Researcher: The target is the FeS cluster biogenesis domain-containing protein from a Candidatus Lokiarchaeota archaeon.

Target sequence: MSITLTKSAKTYIQEHRIDSLLLDVDTIQEGCTAIYSPNLTVISHSSNSYLGSDTKYAEIIERKNLKLYISNRFVDTFGPRNEFHLDLKGFFDKILTLTNIETKTKNICKV

Starting antibody Fv, numbered sequentially along each chain: VH: QVQLVQSGGGVVQPGRSLKLSCLASGYTILDSVFNWVKQRPGRGLEWIGRIIPLFDSTHYNQDFKDRFTISRDKSKNTLYLQMNSLRPEDTAVYYCARAEDGALQDWGQGTLVTVSS VL: DIQMTQSPSTLSASVGDRVTITCKASENNDDYLSWYQQKPGKAPKLLIYGASSLQTGVPSRFSGSGSGTDFTLTISSLQPDDFATYYCGQHWYGSGTFGQGTKVEVK

Co-folded model of the target and the binder:
Amino acid sequence: MSITLTKSAKTYIQEHRIDSLLLDVDTIQEGCTAIYSPNLTVISHSSNSYLGSDTKYAEIIERKNLKLYISNRFVDTFGPRNEFHLDLKGFFDKILTLTNIETKTKNICKV
Amino acid sequence: QVQLVQSGGGVVQPGRSLKLSCLASGYTILDSVFNWVKQRPGRGLEWIGRIIPLFDSTHYNQDFKDRFTISRDKSKNTLYLQMNSLRPEDTAVYYCARAEDGALQDWGQGTLVTVSS
Amino acid sequence: DIQMTQSPSTLSASVGDRVTITCKASENNDDYLSWYQQKPGKAPKLLIYGASSLQTGVPSRFSGSGSGTDFTLTISSLQPDDFATYYCGQHWYGSGTFGQGTKVEVK
């Protein structure tokens, strides 16, 4: 299990004192197409009542004071993964982004 | 392609234990999620639980949690269902299945377990 | 835990009929709903995943529709090979469930 950070992602995590990230799935609908992409969000210990359920997360990965909480939804959508590459993307609104896992598309309309 | 070959079934007396095997071939079990499913004769499908072999992480249907344990052996590319304190109502065919996209894509052939005195 | 209610339990039909089977989830499942076909003595076979996506190798006369809590499997023109039992299933948040099944039999 490994988390690889770019220099910009590492700096951002350290500057903002981020200790926990949730890896989940973001869904965007364009007409009859659903687009599923990895979604990283910063979470805190104040939300850890949600973290105590044995059915809420597939796994928790810990590396050097950073915890990555992997949702069941992520595993169900993209499969289990043991390697995560994080980068900081965006120009004005900087966003921690998972870069080694591609988006997935699905047709959601009737035929 | 992925094949799931099941073994370990048979006739056992009530109160005994049995360990079912599910051998995956053509694919490492570390890349997928696996499930065990029970089907009593003439009855519907009943979900037992699942394992994520890469994490060694399991989740169970509460009806089975007390007596059934799902495990794996990475070196043998095999999944297991340990069934303890067997009862006559545990008489069923047991399936292992590989999940993808939240659905059970590939199924083993099933293993018959008969619990009778 | 999500419960799945399937209807009808048994359906009599003739070759060529349009067959409709419904599945109702107790909660919105974000379209994590699958359909399976099972013939006697055989393992189930996946037909539809994600409510409406046709599994590779499944004939196009099979289709899935619905969202949220209400889902439908349709066979547009029943063939002799389609007499079987059908199950809906959902395996969301590390838990799982199946509908009770629908047997499609010769009228």

Modeller: Every structure and outcome here is a computed prediction rather than a measurement.

Researcher: Heavy-chain Arg50, in CDR-H2, hydrogen-bonds to the target's Asn72. What does R50L do?

Modeller: It brings a large predicted loss, with no reliable binding pose. Leucine lacks arginine's reach, charge and hydrogen-bonding groups, any of which may matter here. The starting design remains the current lead.

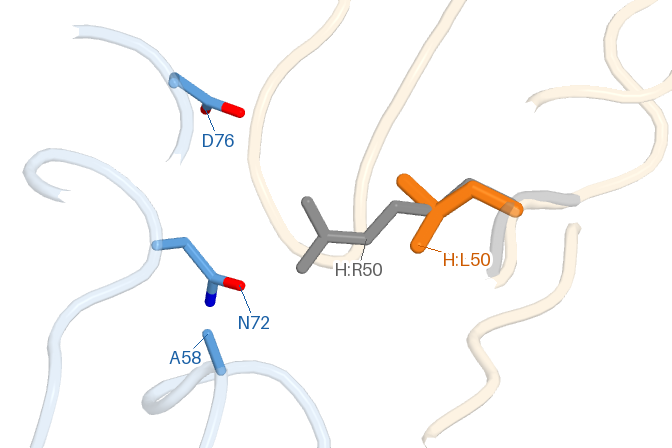
Heavy-chain R50L laid onto the starting pose near target Ala58, Asn72 and Asp76, with the old side chain gray, the new one orange and target residues blue. Throughout, dashed lines are the polar contacts of just the one model drawn; the text goes by what most predictions agree on, which may be fewer bonds.

Researcher: Light-chain Gly50, in CDR-L2, has no consistent contact with the target. How does G50Y fare?

Modeller: It scores level with the current lead and is not kept. The tyrosine rests against target Lys106, so there seems to be room for a ring but little reward.

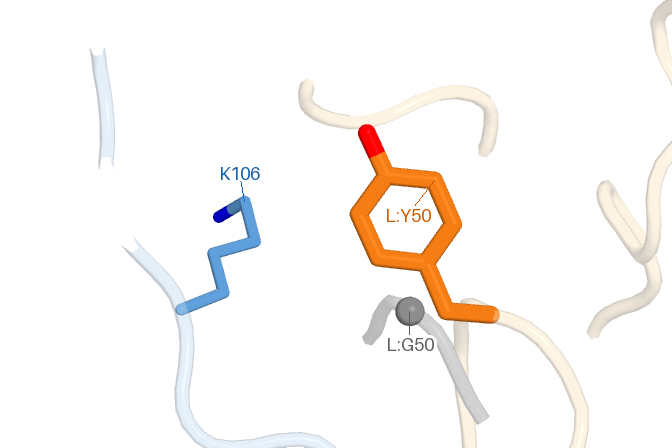
Light-chain G50Y beside target Lys106.

Researcher: Take heavy-chain L30P and S32N with light-chain D31T and Y32D. Both heavy-chain residues graze target Pro80. Light-chain Tyr32 brushes target Arg73 and Thr77, while Asp31 has no regular partner.

Modeller: This mutant scores below the current lead, and its placement is uncertain. Proline might distort CDR-H1, or the new aspartate might repel target Asp76, but the causes cannot be separated.

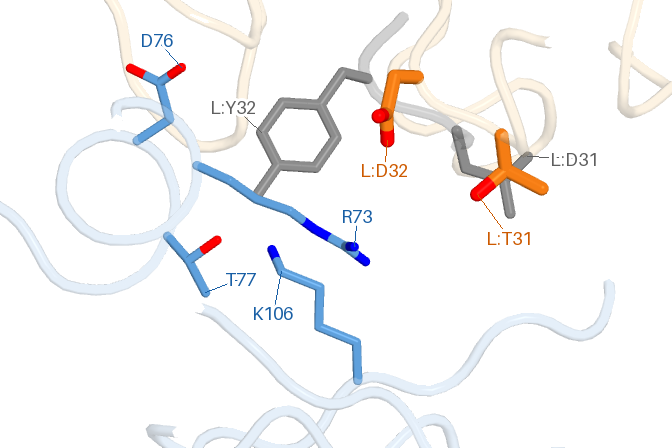
Light-chain Y32D and D31T with target Arg73, Asp76, Thr77 and Lys106.

Researcher: Heavy-chain Ile52, in CDR-H2, sits against target Ala58 and Pro80. What about I52L?

Modeller: The predicted loss is large, and no dependable pose emerges. Leucine is equally large and hydrophobic but branches farther from the backbone, which suggests that shape matters here.

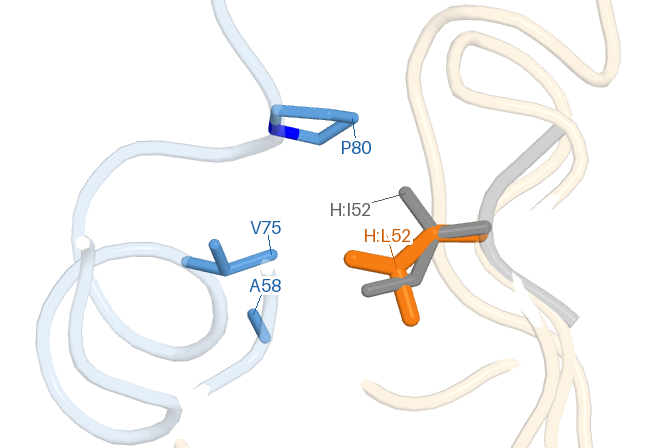
Heavy-chain I52L among target Ala58, Val75 and Pro80.

Researcher: Consider heavy-chain V33I, L54K and Q105H with light-chain D30S. On the heavy chain, Val33 grazes target Val75, Leu54 lies against target Pro80, Arg81 and Asn82, and Gln105 has no lasting contact. Light-chain Asp30 forms a salt bridge with target Arg73.

Modeller: Together they score far below the current lead, without a settled pose. Removing a salt bridge and putting a positive charge near target Arg81 are both plausible costs, though neither is isolated.

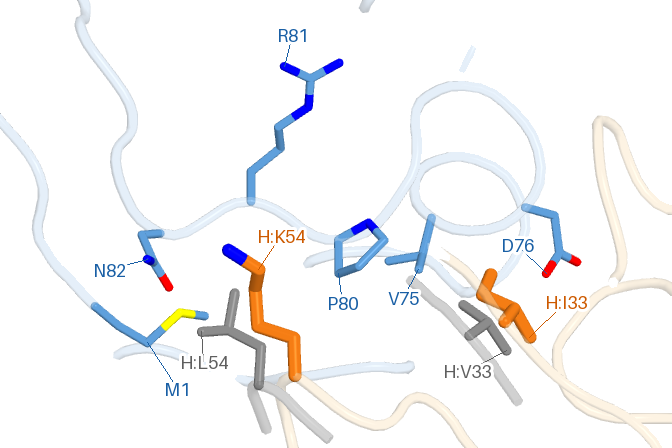
Heavy-chain L54K and V33I with target Val75, Pro80, Arg81 and Asn82.

Researcher: And heavy-chain V33I, L54R and A99K with light-chain H91Y? Heavy-chain Val33 and Leu54 start with those same contacts, and Ala99 has no stable one. Light-chain His91, in CDR-L3, just reaches target Asp76.

Modeller: A large predicted loss follows, with no trustworthy placement. This mutant shares V33I and a positive heavy-chain residue 54 with the previous one, so either could contribute, as could the other replacements.

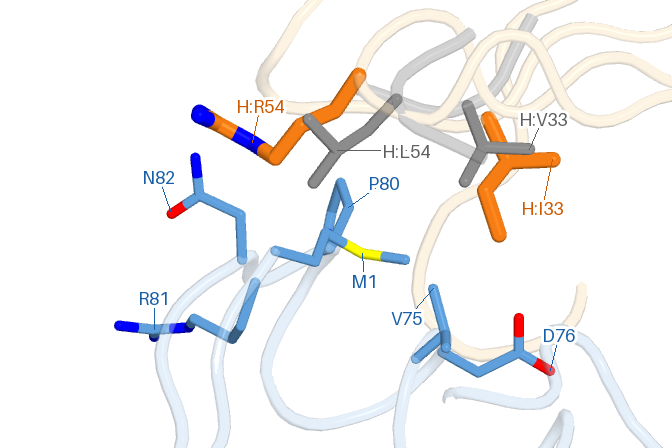
Heavy-chain L54R and V33I near target Val75, Pro80, Arg81 and Asn82.

Researcher: What about heavy-chain L54E and F55N with light-chain H91R and G94Y? Heavy-chain Leu54 covers the target's Pro80 loop, and Phe55 leans on target Met1 and Glu59. Light-chain His91 and Gly94 skim target Asp76 and Asn72, respectively.

Modeller: The mutant scores far below the current lead, and its pose is unresolved. Making two neighbouring hydrophobic residues polar may undo CDR-H2 packing, but this says little about any single replacement.

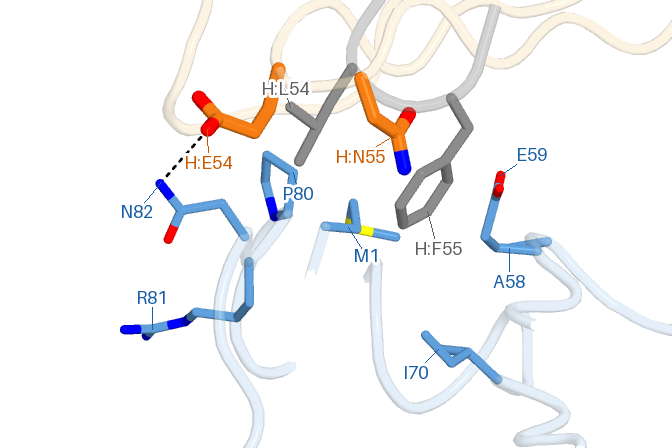
Heavy-chain F55N and L54E with target Met1, Glu59, Pro80, Arg81 and Asn82.

Researcher: Heavy-chain Glu100, in CDR-H3, makes only glancing contact with target Asp76. Does E100S matter?

Modeller: The prediction is essentially unchanged, so the current lead stays. Serine also only skims that aspartate. Light-chain Trp92 gains contact with target Asn72, while heavy-chain Arg50 loses its hydrogen bond there. That bond alone therefore seems insufficient to explain the R50L result.

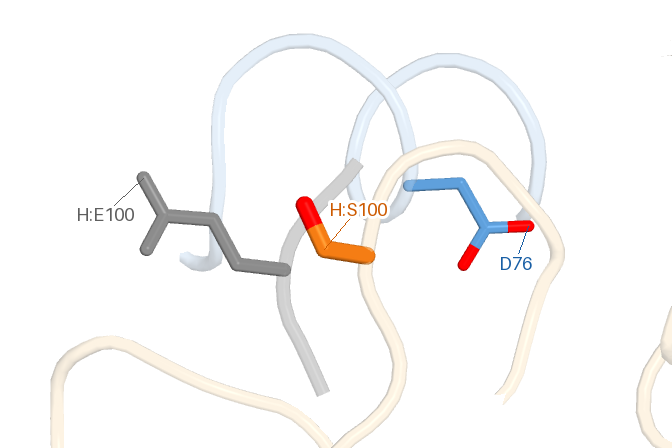
Heavy-chain E100S beside target Asp76.

Researcher: Light-chain Tyr93, in CDR-L3, lightly touches target Thr55, Asn72 and Asp76. What happens with Y93D?

Modeller: It gives a predicted gain and becomes the current lead. The new residue hydrogen-bonds to target Asp76 through its backbone. Since that bond does not use the acidic side chain, removing the bulky ring may simply let the loop settle better.

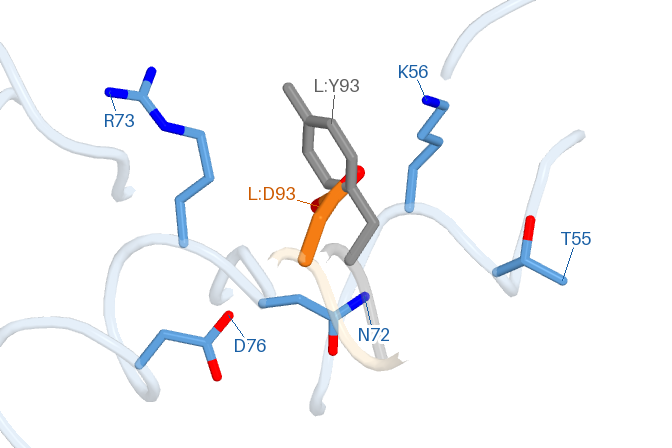
Light-chain Y93D with target Thr55, Asn72 and Asp76.

Researcher: In this lead, heavy-chain Ile52 nestles against target Ala58, Val75 and Pro80. How does I52W compare?

Modeller: It scores far lower, and no convincing pose is found. Tryptophan is probably too bulky. Together with I52L, this points to a snug site suited to isoleucine's shape.

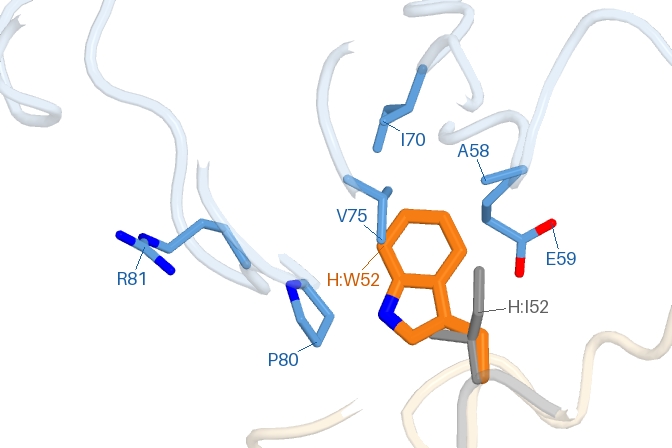
Heavy-chain I52W laid onto the lead's pose near target Ala58, Val75 and Pro80.

Researcher: Take heavy-chain S32A, L54P and F55Y with light-chain Y32V. Heavy-chain Ser32 grazes target Pro80, Leu54 contacts target Pro80, Arg81 and Asn82, and Phe55 meets target Met1, Ala58 and Glu59. Light-chain Tyr32 now hydrogen-bonds to target Thr77.

Modeller: The result is a predicted loss, so none is kept. Heavy-chain Ala32 still grazes target Pro80, Pro54 retains only that proline, and light-chain Val32 loses steady contact. Heavy-chain Tyr55 touches target Met1, Glu59, Pro80 and Arg81, hydrogen-bonding to the last one's backbone, and heavy-chain Arg50 gains a salt bridge with target Asp76. The lost contacts may outweigh these additions.

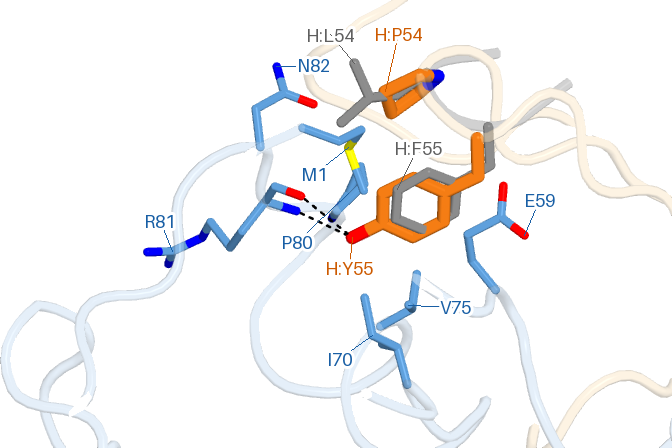
Heavy-chain F55Y and L54P with target Met1, Glu59, Pro80, Arg81 and Asn82.

Researcher: What about heavy-chain S57N with light-chain Y49F, S53N and H91R? Heavy-chain Ser57 hydrogen-bonds to the backbone of target Ala58. On the light chain, framework Tyr49 has no regular contact, Ser53 brushes target Lys106, and His91 brushes target Asp76.

Modeller: This mutant scores above the current lead and replaces it. Heavy-chain Asn57 hydrogen-bonds to target Glu59. Light-chain Phe49 and Asn53 rest on target Lys106 and Ile108, respectively, and Arg91 forms a salt bridge with target Asp76.

The pose shifts, too. Heavy-chain Glu100 pairs with target Lys104, and light-chain Tyr32 meets target Arg73 and hydrogen-bonds to Asp76. Heavy-chain Arg50 and Phe55 let go of target Asn72 and Ala58, respectively. Better charge pairing may help, but the credit belongs to the set.

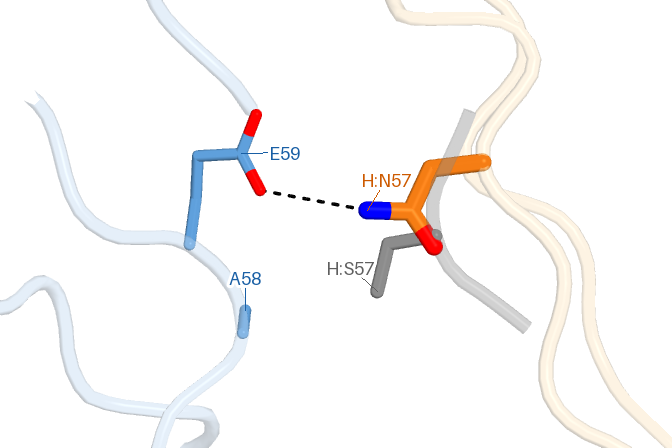
Heavy-chain S57N beside target Ala58 and Glu59.

Researcher: Light-chain Arg91 now has that salt bridge to target Asp76. What does R91N do?

Modeller: It causes a large predicted loss. Asparagine makes no sustained contact, and the hydrogen bonds from heavy-chain Asn57 to target Glu59 and light-chain Tyr32 to target Asp76 disappear. The long, positive arginine probably anchors this pose, although it did not rescue the earlier mutant carrying heavy-chain L54E and F55N.

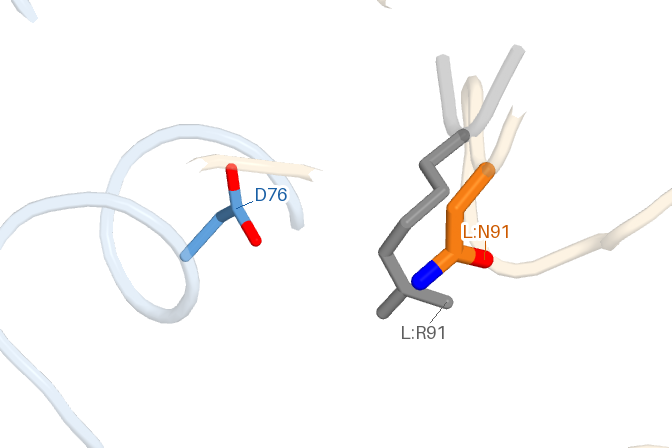
Light-chain R91N beside target Asp76.

Researcher: Heavy-chain Asp31, in CDR-H1, skims target Gly79 and Pro80. How about D31E?

Modeller: It scores below the current lead. Glutamate only grazes target Pro80, yet the pose moves. Heavy-chain Phe55, Asn57 and Glu100 lose target Arg81, Glu59 and Lys104, respectively, while older contacts with target Asn72, Ala58 and Thr77 return. The local contacts do not explain the shift.

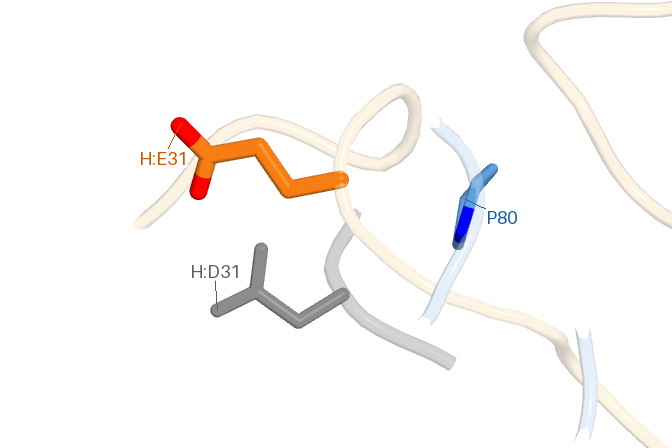
Heavy-chain D31E beside target Pro80.

Researcher: Heavy-chain Phe55 lies against target Met1, Pro80 and Arg81 in the current lead. What comes of F55W?

Modeller: A predicted gain makes this the new lead. Tryptophan keeps those contacts, adds target Glu59, Ile70 and Val75, and hydrogen-bonds to target Asn82 and the Arg81 backbone. Its broader ring, which carries a hydrogen-bond donor, seems to fill this hydrophobic patch while suiting its polar rim.

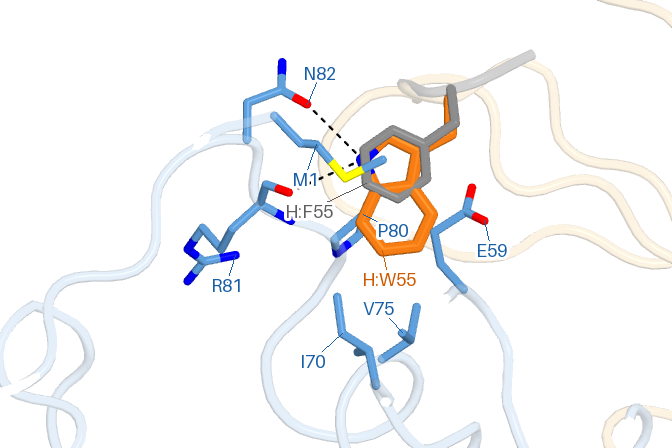
Heavy-chain F55W among target Met1, Glu59, Ile70, Val75, Pro80, Arg81 and Asn82.

Researcher: Which design is best overall?

Modeller: That one, carrying heavy-chain F55W and S57N with light-chain Y49F, S53N, H91R and Y93D. It scores far above the start, with a confidently predicted interface.

Final sequence: VH: QVQLVQSGGGVVQPGRSLKLSCLASGYTILDSVFNWVKQRPGRGLEWIGRIIPLWDNTHYNQDFKDRFTISRDKSKNTLYLQMNSLRPEDTAVYYCARAEDGALQDWGQGTLVTVSS VL: DIQMTQSPSTLSASVGDRVTITCKASENNDDYLSWYQQKPGKAPKLLIFGASNLQTGVPSRFSGSGSGTDFTLTISSLQPDDFATYYCGQRWDGSGTFGQGTKVEVK

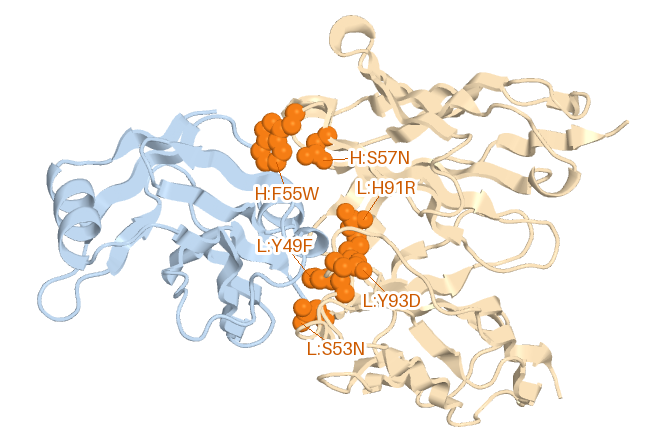
The final complex, with the target pale blue, the binder pale orange and side chains that differ from the start as orange spheres.

Researcher: What does this target want from a binder?

Modeller: The predictions favor close hydrophobic packing around target Val75 and Pro80: isoleucine at heavy-chain 52, tryptophan at 55 and probably leucine at 54, whose replacements all came in combinations. Heavy-chain Asn57 adds hydrogen bonds to target Ala58 and Glu59.

They also favor complementary charges, most clearly light-chain Arg91 against target Asp76, with light-chain Tyr32 bonding alongside. Acidic residues face the target's basic ones: light-chain Asp30 pairs with Arg73, and heavy-chain Glu100 and Asp101 with Lys104 and Lys106. At light-chain 93, aspartate is preferred to tyrosine. Light-chain Trp92 covers target Lys56 and Arg73, while light-chain Phe49, Asn53 and Leu54 extend the interface to target Ile108.

The predictions argue against reshaping heavy-chain Ile52, swapping heavy-chain Arg50 for leucine, lengthening heavy-chain Asp31 or giving up light-chain Arg91, and, less certainly, against charge at heavy-chain 54. Even a conservative replacement can upset the modelled fit, and an extra contact does not always improve it.